The target is a dihydrodipicolinate synthase family protein from Mycoplasmopsis synoviae.

Target sequence: MSAITPYYYNYSFEELYNYYQEITNAAQIPMLIYYLPQLAGKKVSVEEFQKLLEIPNVIGSKYGSTDLFTFERLMAKFPDKVFMFAHDEALAPGLTFGAKGFIGSAYNVNAKATREIITADKEKVAKLTHQYNDYIQALISKGLMQSLKAIIRLKNVNAGYTRKPFLHYEDSVIEKHAQEVIKKYIK

Starting minibinder: GRLVDADLSGFDQLEAVILRDPNDPDDPGVPATIATAYDDDGRPVRARVFPIDPETDVAVVAPDPS

Predicted structure:
């Protein structure tokens, strides 16, 4: 399970540590630290990362940075922790740098294309990545979660609808969009 | 065991994980949906993991191991 840092605040490391400790105590389930420095505006040192990983019930991290050097160093230093690479758009570079697990919203309805990239010959990887990133851009053009839930509903699974603050689109608009995404990008 | 339909309607965020066998570099990975519900303060209050059927690319409920 992952917890996301509130987007609009610039937290100190001590505030971040207390946030995850409180959440893991309340949830009492295995937790991944969501590391997203591009949104939060701060990098966490390897030593600070170690302190977060030592919090009870924290089993690893959802790594949301394209700083692949730091990603590799963390995996090497903490081999018993789970590191999930969390940049769907950069799946192939993450794999090359040693990612063993991947997490992303775009994988929910197109795991076939994702798995094809993971096993692709090197000469095919760029073309497959271009095609996959076209799919990602199509998903986010009407809102990522709204599009995913609509695609899932078209596959006869009860995904429900997004809540505020997500935009609500007319059902016919989002369902037409979802049909176009399936037809063009999902096999 | 049989796969049963997933019900994702009570969840705010859908992510998917792809986990590879660390001992098999040719493993394309096994996909699963992680569904999370949040309270009004943004805290996760419920979470569930659903396997993704690799043939349909949608979440299913894992079969009962009986």
């Amino acid at each position: 399970m992952s917890a996301i840092t509130p987007y609009y605040y610039n937290y100190s490391f001590e505030e971040l540590y207390n946030y995850y400790q409180e959440i893991t105590n309340a949830a009492q389930i295995p937790m991944l630290i969501y590391y997203l420095p591009q949104l939060a505006g701060k990098k966490v040192s390897v030593e600070e990362f170690q302190k977060l990983l030592e919090i009870p019930n924290v089993i690893g991290s959802k790594y949301g940075s394209t700083d692949l050097f730091t990603f590799e160093r963390l995996m090497a230093k903490f081999p018993d922790k789970v590191f999930m690479f969390a940049h769907d758009e950069a799946l192939a570079p993450g794999l090359t740098f040693g990612a063993k697990g991947f997490i992303g919203s775009a994988y929910n309805v197109n795991a076939k294309a994702t798995r094809e990239i993971i096993t692709a010959d090197k000469e095919k990887v760029a073309k497959l990545t271009h095609q996959y990133n076209d799919y990602i851009q199509a998903l986010i053009s009407k809102g990522l979660m709204q599009s995913l839930k609509a695609i899932i509903r078209l596959k006869n699974v009860n995904a429900g609808y997004t809540r505020k603050p997500f935009l609500h689109y007319e059902d016919s608009v989002i369902e037409k969009h979802a049909q176009e995404v399936i037809k063009k990008y999902i096999k | 065991g049989r796969l049963v339909d997933a019900d994702l309607s009570g969840f705010d965020q859908l992510e998917a994980v792809i986990l590879r066998d660390p001992n098999d570099p040719d493993d394309p990975g096994v996909p699963a949906t992680i569904a999370t519900a949040y309270d009004d303060d943004g805290r996760p209050v419920r979470a569930r993991v659903f396997p993704i059927d690799p043939e349909t690319d949608v979440a299913v409920v894992a079969p009962d191991p009986s």

All structures and binding outcomes here are computed predictions, with no measurements behind them.

## Mutant 1: p.Gly42Trp

Binder Gly42 sat in a loop and made no lasting contact with the target. The way I saw it, p.Gly42Trp was a non-event for predicted binding. The indole did reach target Pro165 and Phe166, but that patch apparently offered little, and the starting design remained the running best.

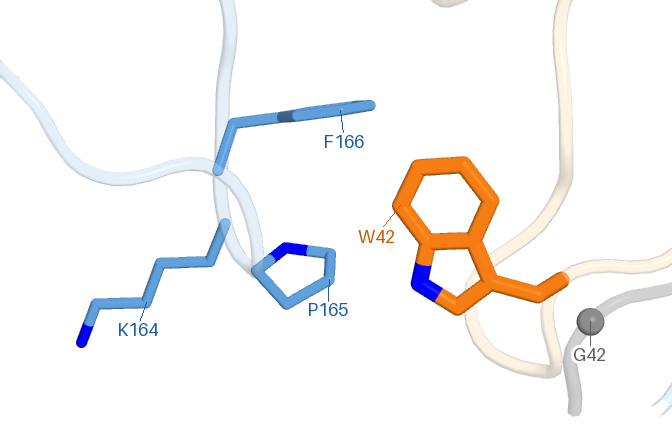
The p.Gly42Trp site with target Lys164, Pro165 and Phe166; in close-ups the old side chain is gray, the new one orange and target residues blue. The close-ups each come from a single predicted structure, whose polar contacts are dashed; the text counts only contacts that most of the models share.

## Mutant 2: p.Pro54Val

Pro54, in another binder loop, only grazed target Lys112 and Arg115. This variant was predicted to bind more strongly and became the running best. Valine packed against Arg115, and I suspected that its branched side chain made better use of the arginine's aliphatic stem than the proline ring had.

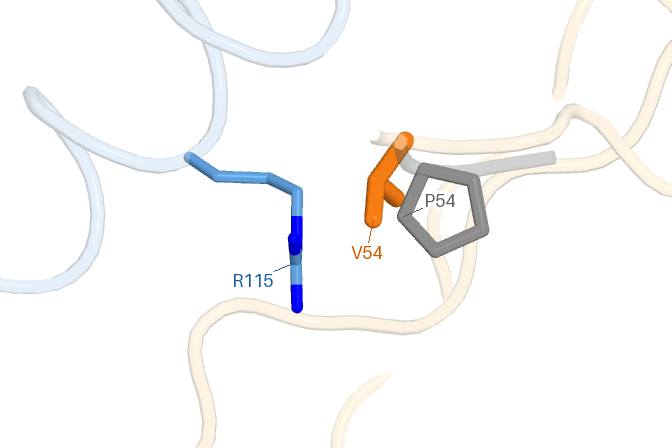
The p.Pro54Val site with target Arg115.

## Mutant 3: p.Asp57Trp

Asp57, on the binder's fourth strand, lay against target residues Val109 through Lys112 and hydrogen-bonded to the backbone of Ala111 and Lys112. In the model, p.Asp57Trp rendered the binder far less sticky, and it was dropped.

Tryptophan found no stable contact and the pose shifted, separating binder Pro28, Gly29 and Pro31 from target Thr119, Arg115 and Ala111, respectively. A small carboxylate is well suited to accepting hydrogen bonds from backbone amides near the start of a helix. The bulky indole could not do that job, which probably cost the binder an anchor.

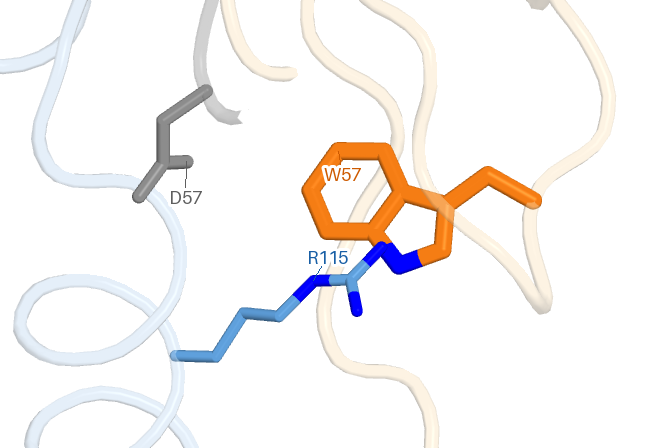
The p.Asp57Trp site with target Arg115, the old binder laid onto the new pose.

## Mutant 4: p.Pro31Phe

Pro31, on the binder's second strand, touched only target Ala111. To my eye, p.Pro31Phe was a gain for predicted binding, and it joined Val54 in the running best.

The phenyl ring covered target Ala111, Thr114 and Arg115, while binder Ile18 traded target Thr114 for Phe102 and Ile118. A couple of neighboring contacts lapsed, but fuller nonpolar coverage of this helix face likely outweighed them.

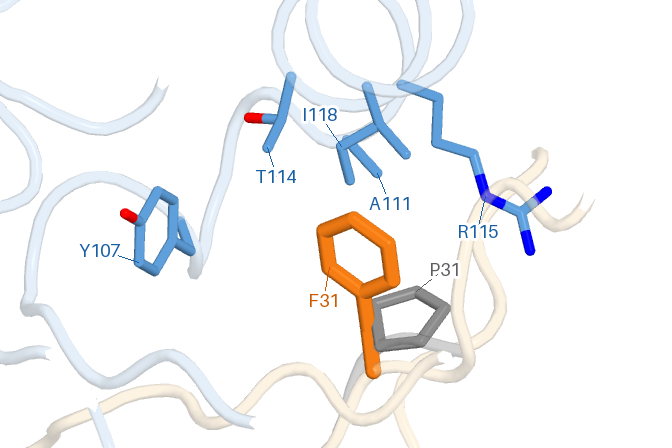
The p.Pro31Phe site with target Tyr107, Ala111, Thr114, Arg115 and Ile118.

## Mutant 5: p.Ala16Val

Ala16, on the binder's first strand, paired its backbone with target Gly104 and rested against Tyr107 and Asn108. The valine variant was expected to bind less strongly than the running best and was set aside.

Valine kept the same partners, although binder Asp5 and Asp57 lost their packing with target Val157 and Lys155. The local contacts did not explain the loss; my guess was that two extra methyl groups crowded a site sized for alanine.

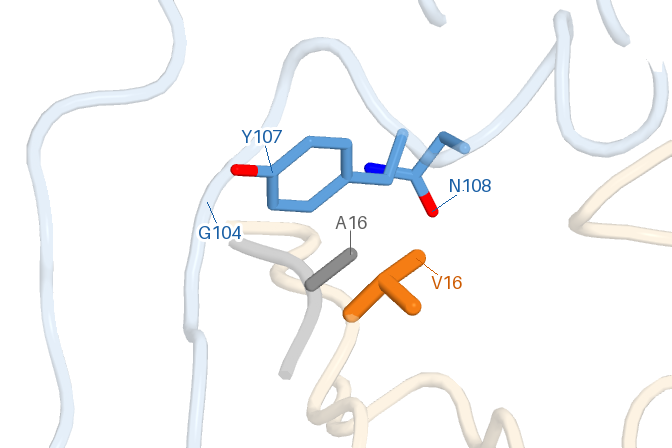
The p.Ala16Val site with target Gly104, Tyr107 and Asn108.

## Mutant 6: p.Pro44Leu

Binder Pro44 was a loop residue with no regular partner on the target. The edit left the modelled binder about as sticky as before and was not kept. Leucine found no partner either, so its added hydrophobic surface presumably went unused.

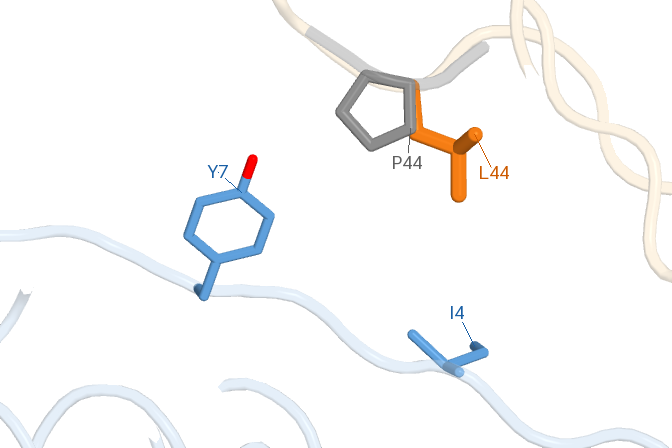
The p.Pro44Leu site with target Ile4 and Tyr7.

## Mutant 7: p.Val58Pro

Val58, on the binder's fourth strand, leaned on target Lys155 and Val157. I read p.Val58Pro as a loss for predicted binding, and valine stayed.

Proline held neither contact, and its neighbor Asp57 stopped packing against target Val109 and Asn110. With its constrained backbone and missing amide hydrogen, proline may have distorted the strand as well as giving up a nonpolar contact.

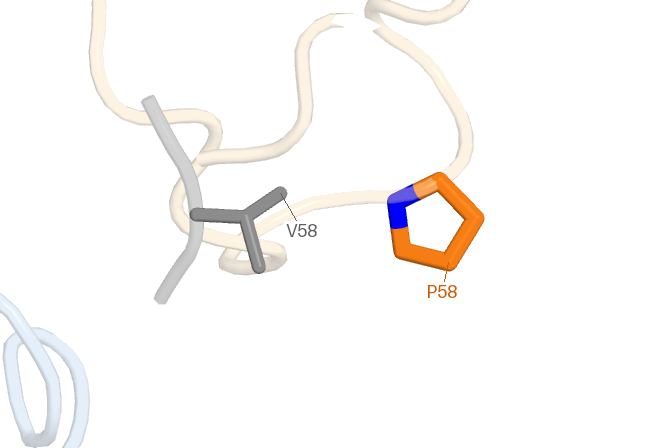
The p.Val58Pro site, the old binder laid onto the new pose, with no target residue near enough to draw.

## Mutant 8: p.Gly42Asn

Binder Gly42, still without a steady target contact, was next changed to asparagine. This variant was predicted to bind about as strongly as the running best, which stayed unchanged. Asparagine only brushed target Pro165. Since neither a large aromatic nor a small amide had mattered, I took this position to be peripheral.

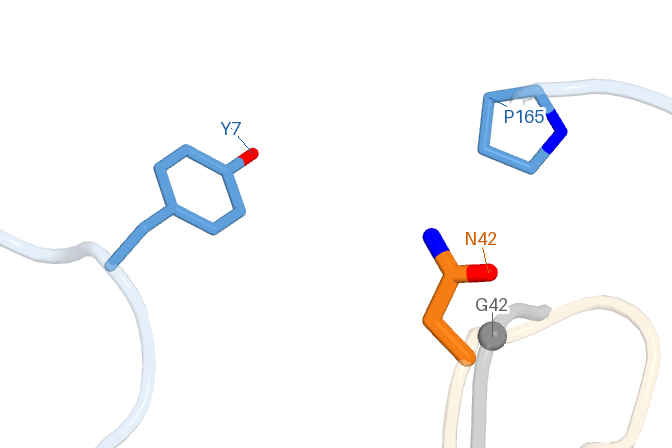
The p.Gly42Asn site with target Tyr7 and Pro165.

## Mutant 9: p.Ile18Phe

Ile18, on the binder's first strand, paired its backbone with target Phe102 and packed against Phe102, Tyr107 and Ile118. In the calculation, p.Ile18Phe made the binder no more or less sticky, so it was not carried forward.

The ring kept those partners and added target Leu91 and Thr114. Apparently the site could accommodate more bulk without rewarding it, perhaps because the backbone pairing already did much of the work.

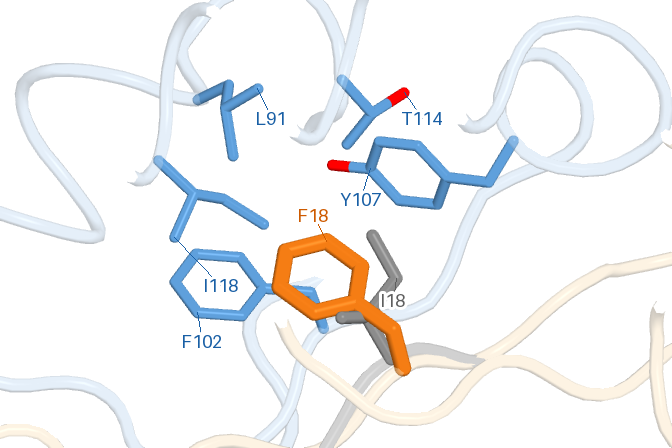
The p.Ile18Phe site with target Leu91, Phe102, Tyr107, Thr114 and Ile118.

## Mutant 10: p.Leu8Val + p.Val54Ala

Binder Leu8, in a loop, packed against target Ile152 and made a backbone hydrogen bond with Asn158. Binder Val54 by now touched target Ala111 and Arg115. As I saw it, the pair was a loss for predicted binding, and neither edit was kept.

Val8 retained the backbone bond but exchanged Ile152 for Ala159, while Ala54 scarcely reached Arg115. Both edits shortened a nonpolar side chain, so either could have loosened the fit.

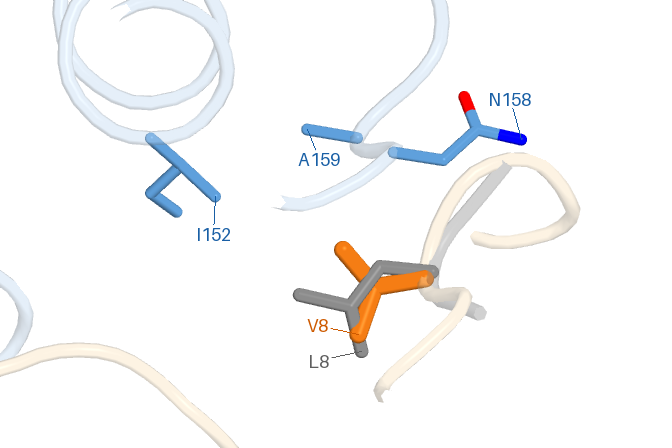
The p.Leu8Val site with target Ile152, Asn158 and Ala159.

## Mutant 11: p.Leu14Trp + p.Pro28Glu

Leu14, on the binder's first strand, hydrogen-bonded through its backbone to target Ser105 and Asn108 and touched Met145. Pro28, in a binder loop, rested on target Arg115. This variant was expected to bind far less strongly than the running best and was discarded.

Trp14 kept its bonds and added target Ile152 and Ala159, and Glu28 formed a salt bridge with Arg115. However, binder Leu8 lost Ile152, suggesting that the indole had displaced it. Removing proline might also have loosened the loop. I could not separate the two edits, but the new contacts evidently did not compensate.

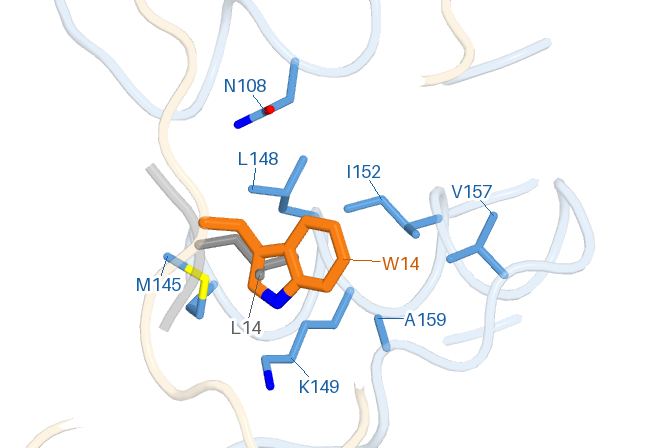
The p.Leu14Trp site with target residues including Met145, Ile152 and Ala159.

## Mutant 12: p.Asp5Pro + p.Ile18Val

Binder Asp5, in the N-terminal loop, touched target Val157, while binder Ile18 still lay against target Phe102, Tyr107 and Ile118. Together the edits rendered the modelled binder stickier, and both entered the running best.

Pro5 packed on Val157, and Val18 kept Tyr107 and the backbone pairing with Phe102 while giving up the other packing. Binder Phe31 also reached Tyr107. Proline may have stiffened the loop and suited a nonpolar partner better than a charge did, or valine may have let its neighbors settle. Neither edit was tested alone, so the credit belonged to the pair.

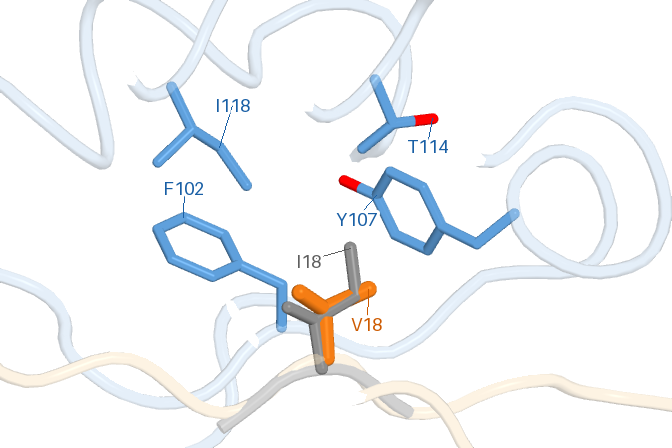
The p.Ile18Val site with target Phe102, Tyr107, Thr114 and Ile118.

## Mutant 13: p.Gln13Met + p.Val61Gln

Gln13, on the binder's first strand, touched target Met145, whereas binder loop residue Val61 had no consistent contact. I counted this pair a non-event for predicted binding, and the running best stood.

Met13 reached both Met145 and Phe166 of the target, and Gln61 remained unengaged. Binder Asp12 lost its packing on Phe166, so the new contact may simply have replaced an old one.

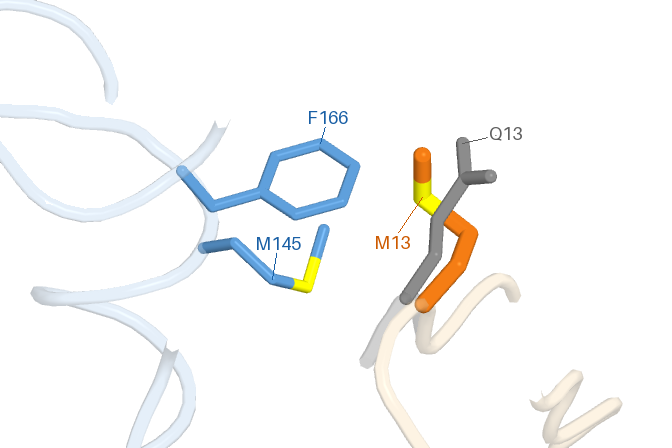
The p.Gln13Met site with target Met145 and Phe166.

## Mutant 14: p.Leu8Gln + p.Ala16Val

Binder Leu8 still packed on target Ile152, and binder Ala16 on target Tyr107 and Asn108, each beside a backbone pairing. The double variant was predicted to bind less strongly than the running best and was dropped.

Both pairings survived and Val16 kept its neighbors, but polar Gln8 lost Ile152, and binder Asp7 lost its hydrogen bond to target Asn158. Since p.Ala16Val alone had already been unfavorable, I could not tell how much the glutamine added.

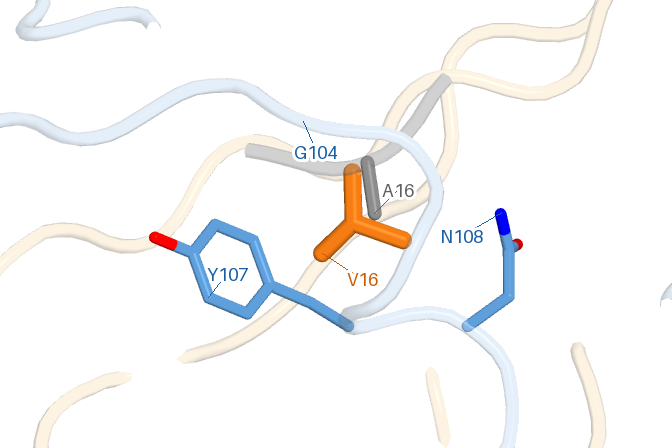
The p.Ala16Val site in the double mutant, with target Gly104, Tyr107 and Asn108.

## Mutant 15: p.Gln13Met

Binder Gln13, resting on target Met145, was now changed by itself. In the model, methionine left the binder about as sticky as before, and it was not retained. It touched only Met145 this time, suggesting that either of these long, flexible side chains could supply the contact.

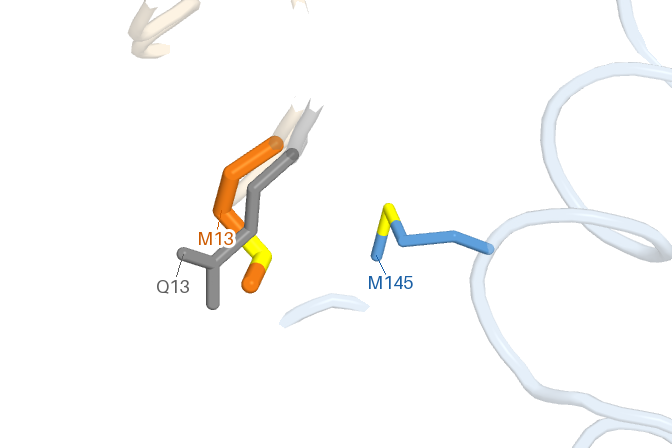
The p.Gln13Met site with target Met145.

## Mutant 16: p.Glu15Gln

Glu15, on the binder's first strand, formed a salt bridge with target Lys62 and packed on Ile103. To my mind, p.Glu15Gln was a non-event for predicted binding, so glutamate stayed.

Glutamine hydrogen-bonded to Lys62 and preserved the Ile103 contact. I inferred that reach and hydrogen bonding mattered more here than formal charge.

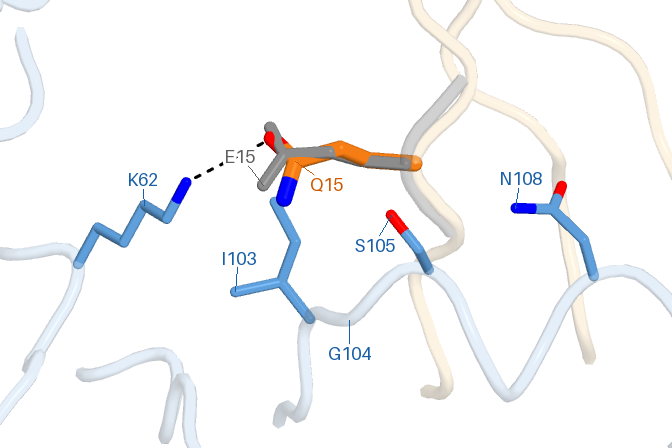
The p.Glu15Gln site with target Lys62, Ile103, Gly104, Ser105 and Asn108.

## Mutant 17: p.Leu8Phe + p.Val58Thr

Binder Leu8 lay against target Ile152 and bonded to the Asn158 backbone, while binder Val58 packed on target Lys155 and Val157. This variant was expected to bind less strongly than the running best and was not kept.

Phe8 held its partners and added Val157 and Ala159, but binder Pro5 lost Val157 and binder Ser9 lost its backbone bond to Asn158. Thr58 made only glancing contact with Lys155 and Val157. The ring may have crowded the loop, or the hydroxyl may have suited this nonpolar patch poorly.

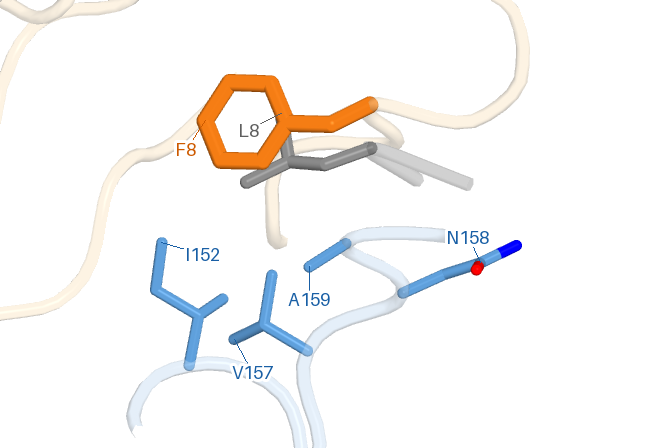
The p.Leu8Phe site with target Ile152, Val157, Asn158 and Ala159.

## The final design and what the target favors

The best design overall was mutant 12, carrying p.Asp5Pro + p.Ile18Val + p.Pro31Phe + p.Pro54Val. It was predicted to bind far better than the starting design, with a confidently modelled interface.

Final sequence: GRLVPADLSGFDQLEAVVLRDPNDPDDPGVFATIATAYDDDGRPVRARVFPIDVETDVAVVAPDPS

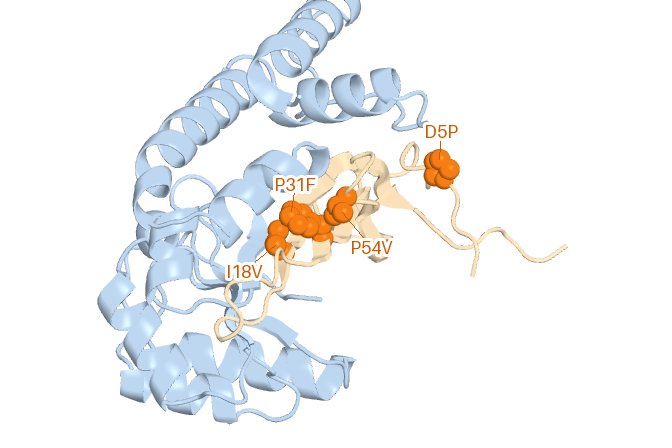
The final complex, with the target pale blue, the binder pale orange and side chains that differ from the start as orange spheres.

The predictions favored a binder whose first strand and adjoining loops matched the target backbone, with binder Ala16, Val18 and Arg20 pairing with target Gly104, Phe102 and Lys100, and binder Leu8 and Ser9 with target Asn158. Binder position 16 did better with alanine than valine. Position 18 accepted several hydrophobic side chains, and position 15 took either an acid or an amide toward target Lys62.

The clearest predicted gains came from nonpolar coverage of the target helix bearing Ala111, Thr114 and Arg115, using an aromatic ring at binder position 31 and valine at 54. The models also favored keeping Asp57 against the start of that helix and Val58 on target Lys155 and Val157. Pro5 with Val18 helped as a pair. Binder Leu8, Leu14 and Pro28 seemed safest left alone, though they were changed only in double mutants.

The changes to avoid, by these predictions, were tryptophan at binder position 57, proline at 58, valine at 16 and probably extra bulk near target Ile152. Edits at binder positions 13, 42, 44 and 61 offered little, and added contacts alone were a poor guide to predicted binding.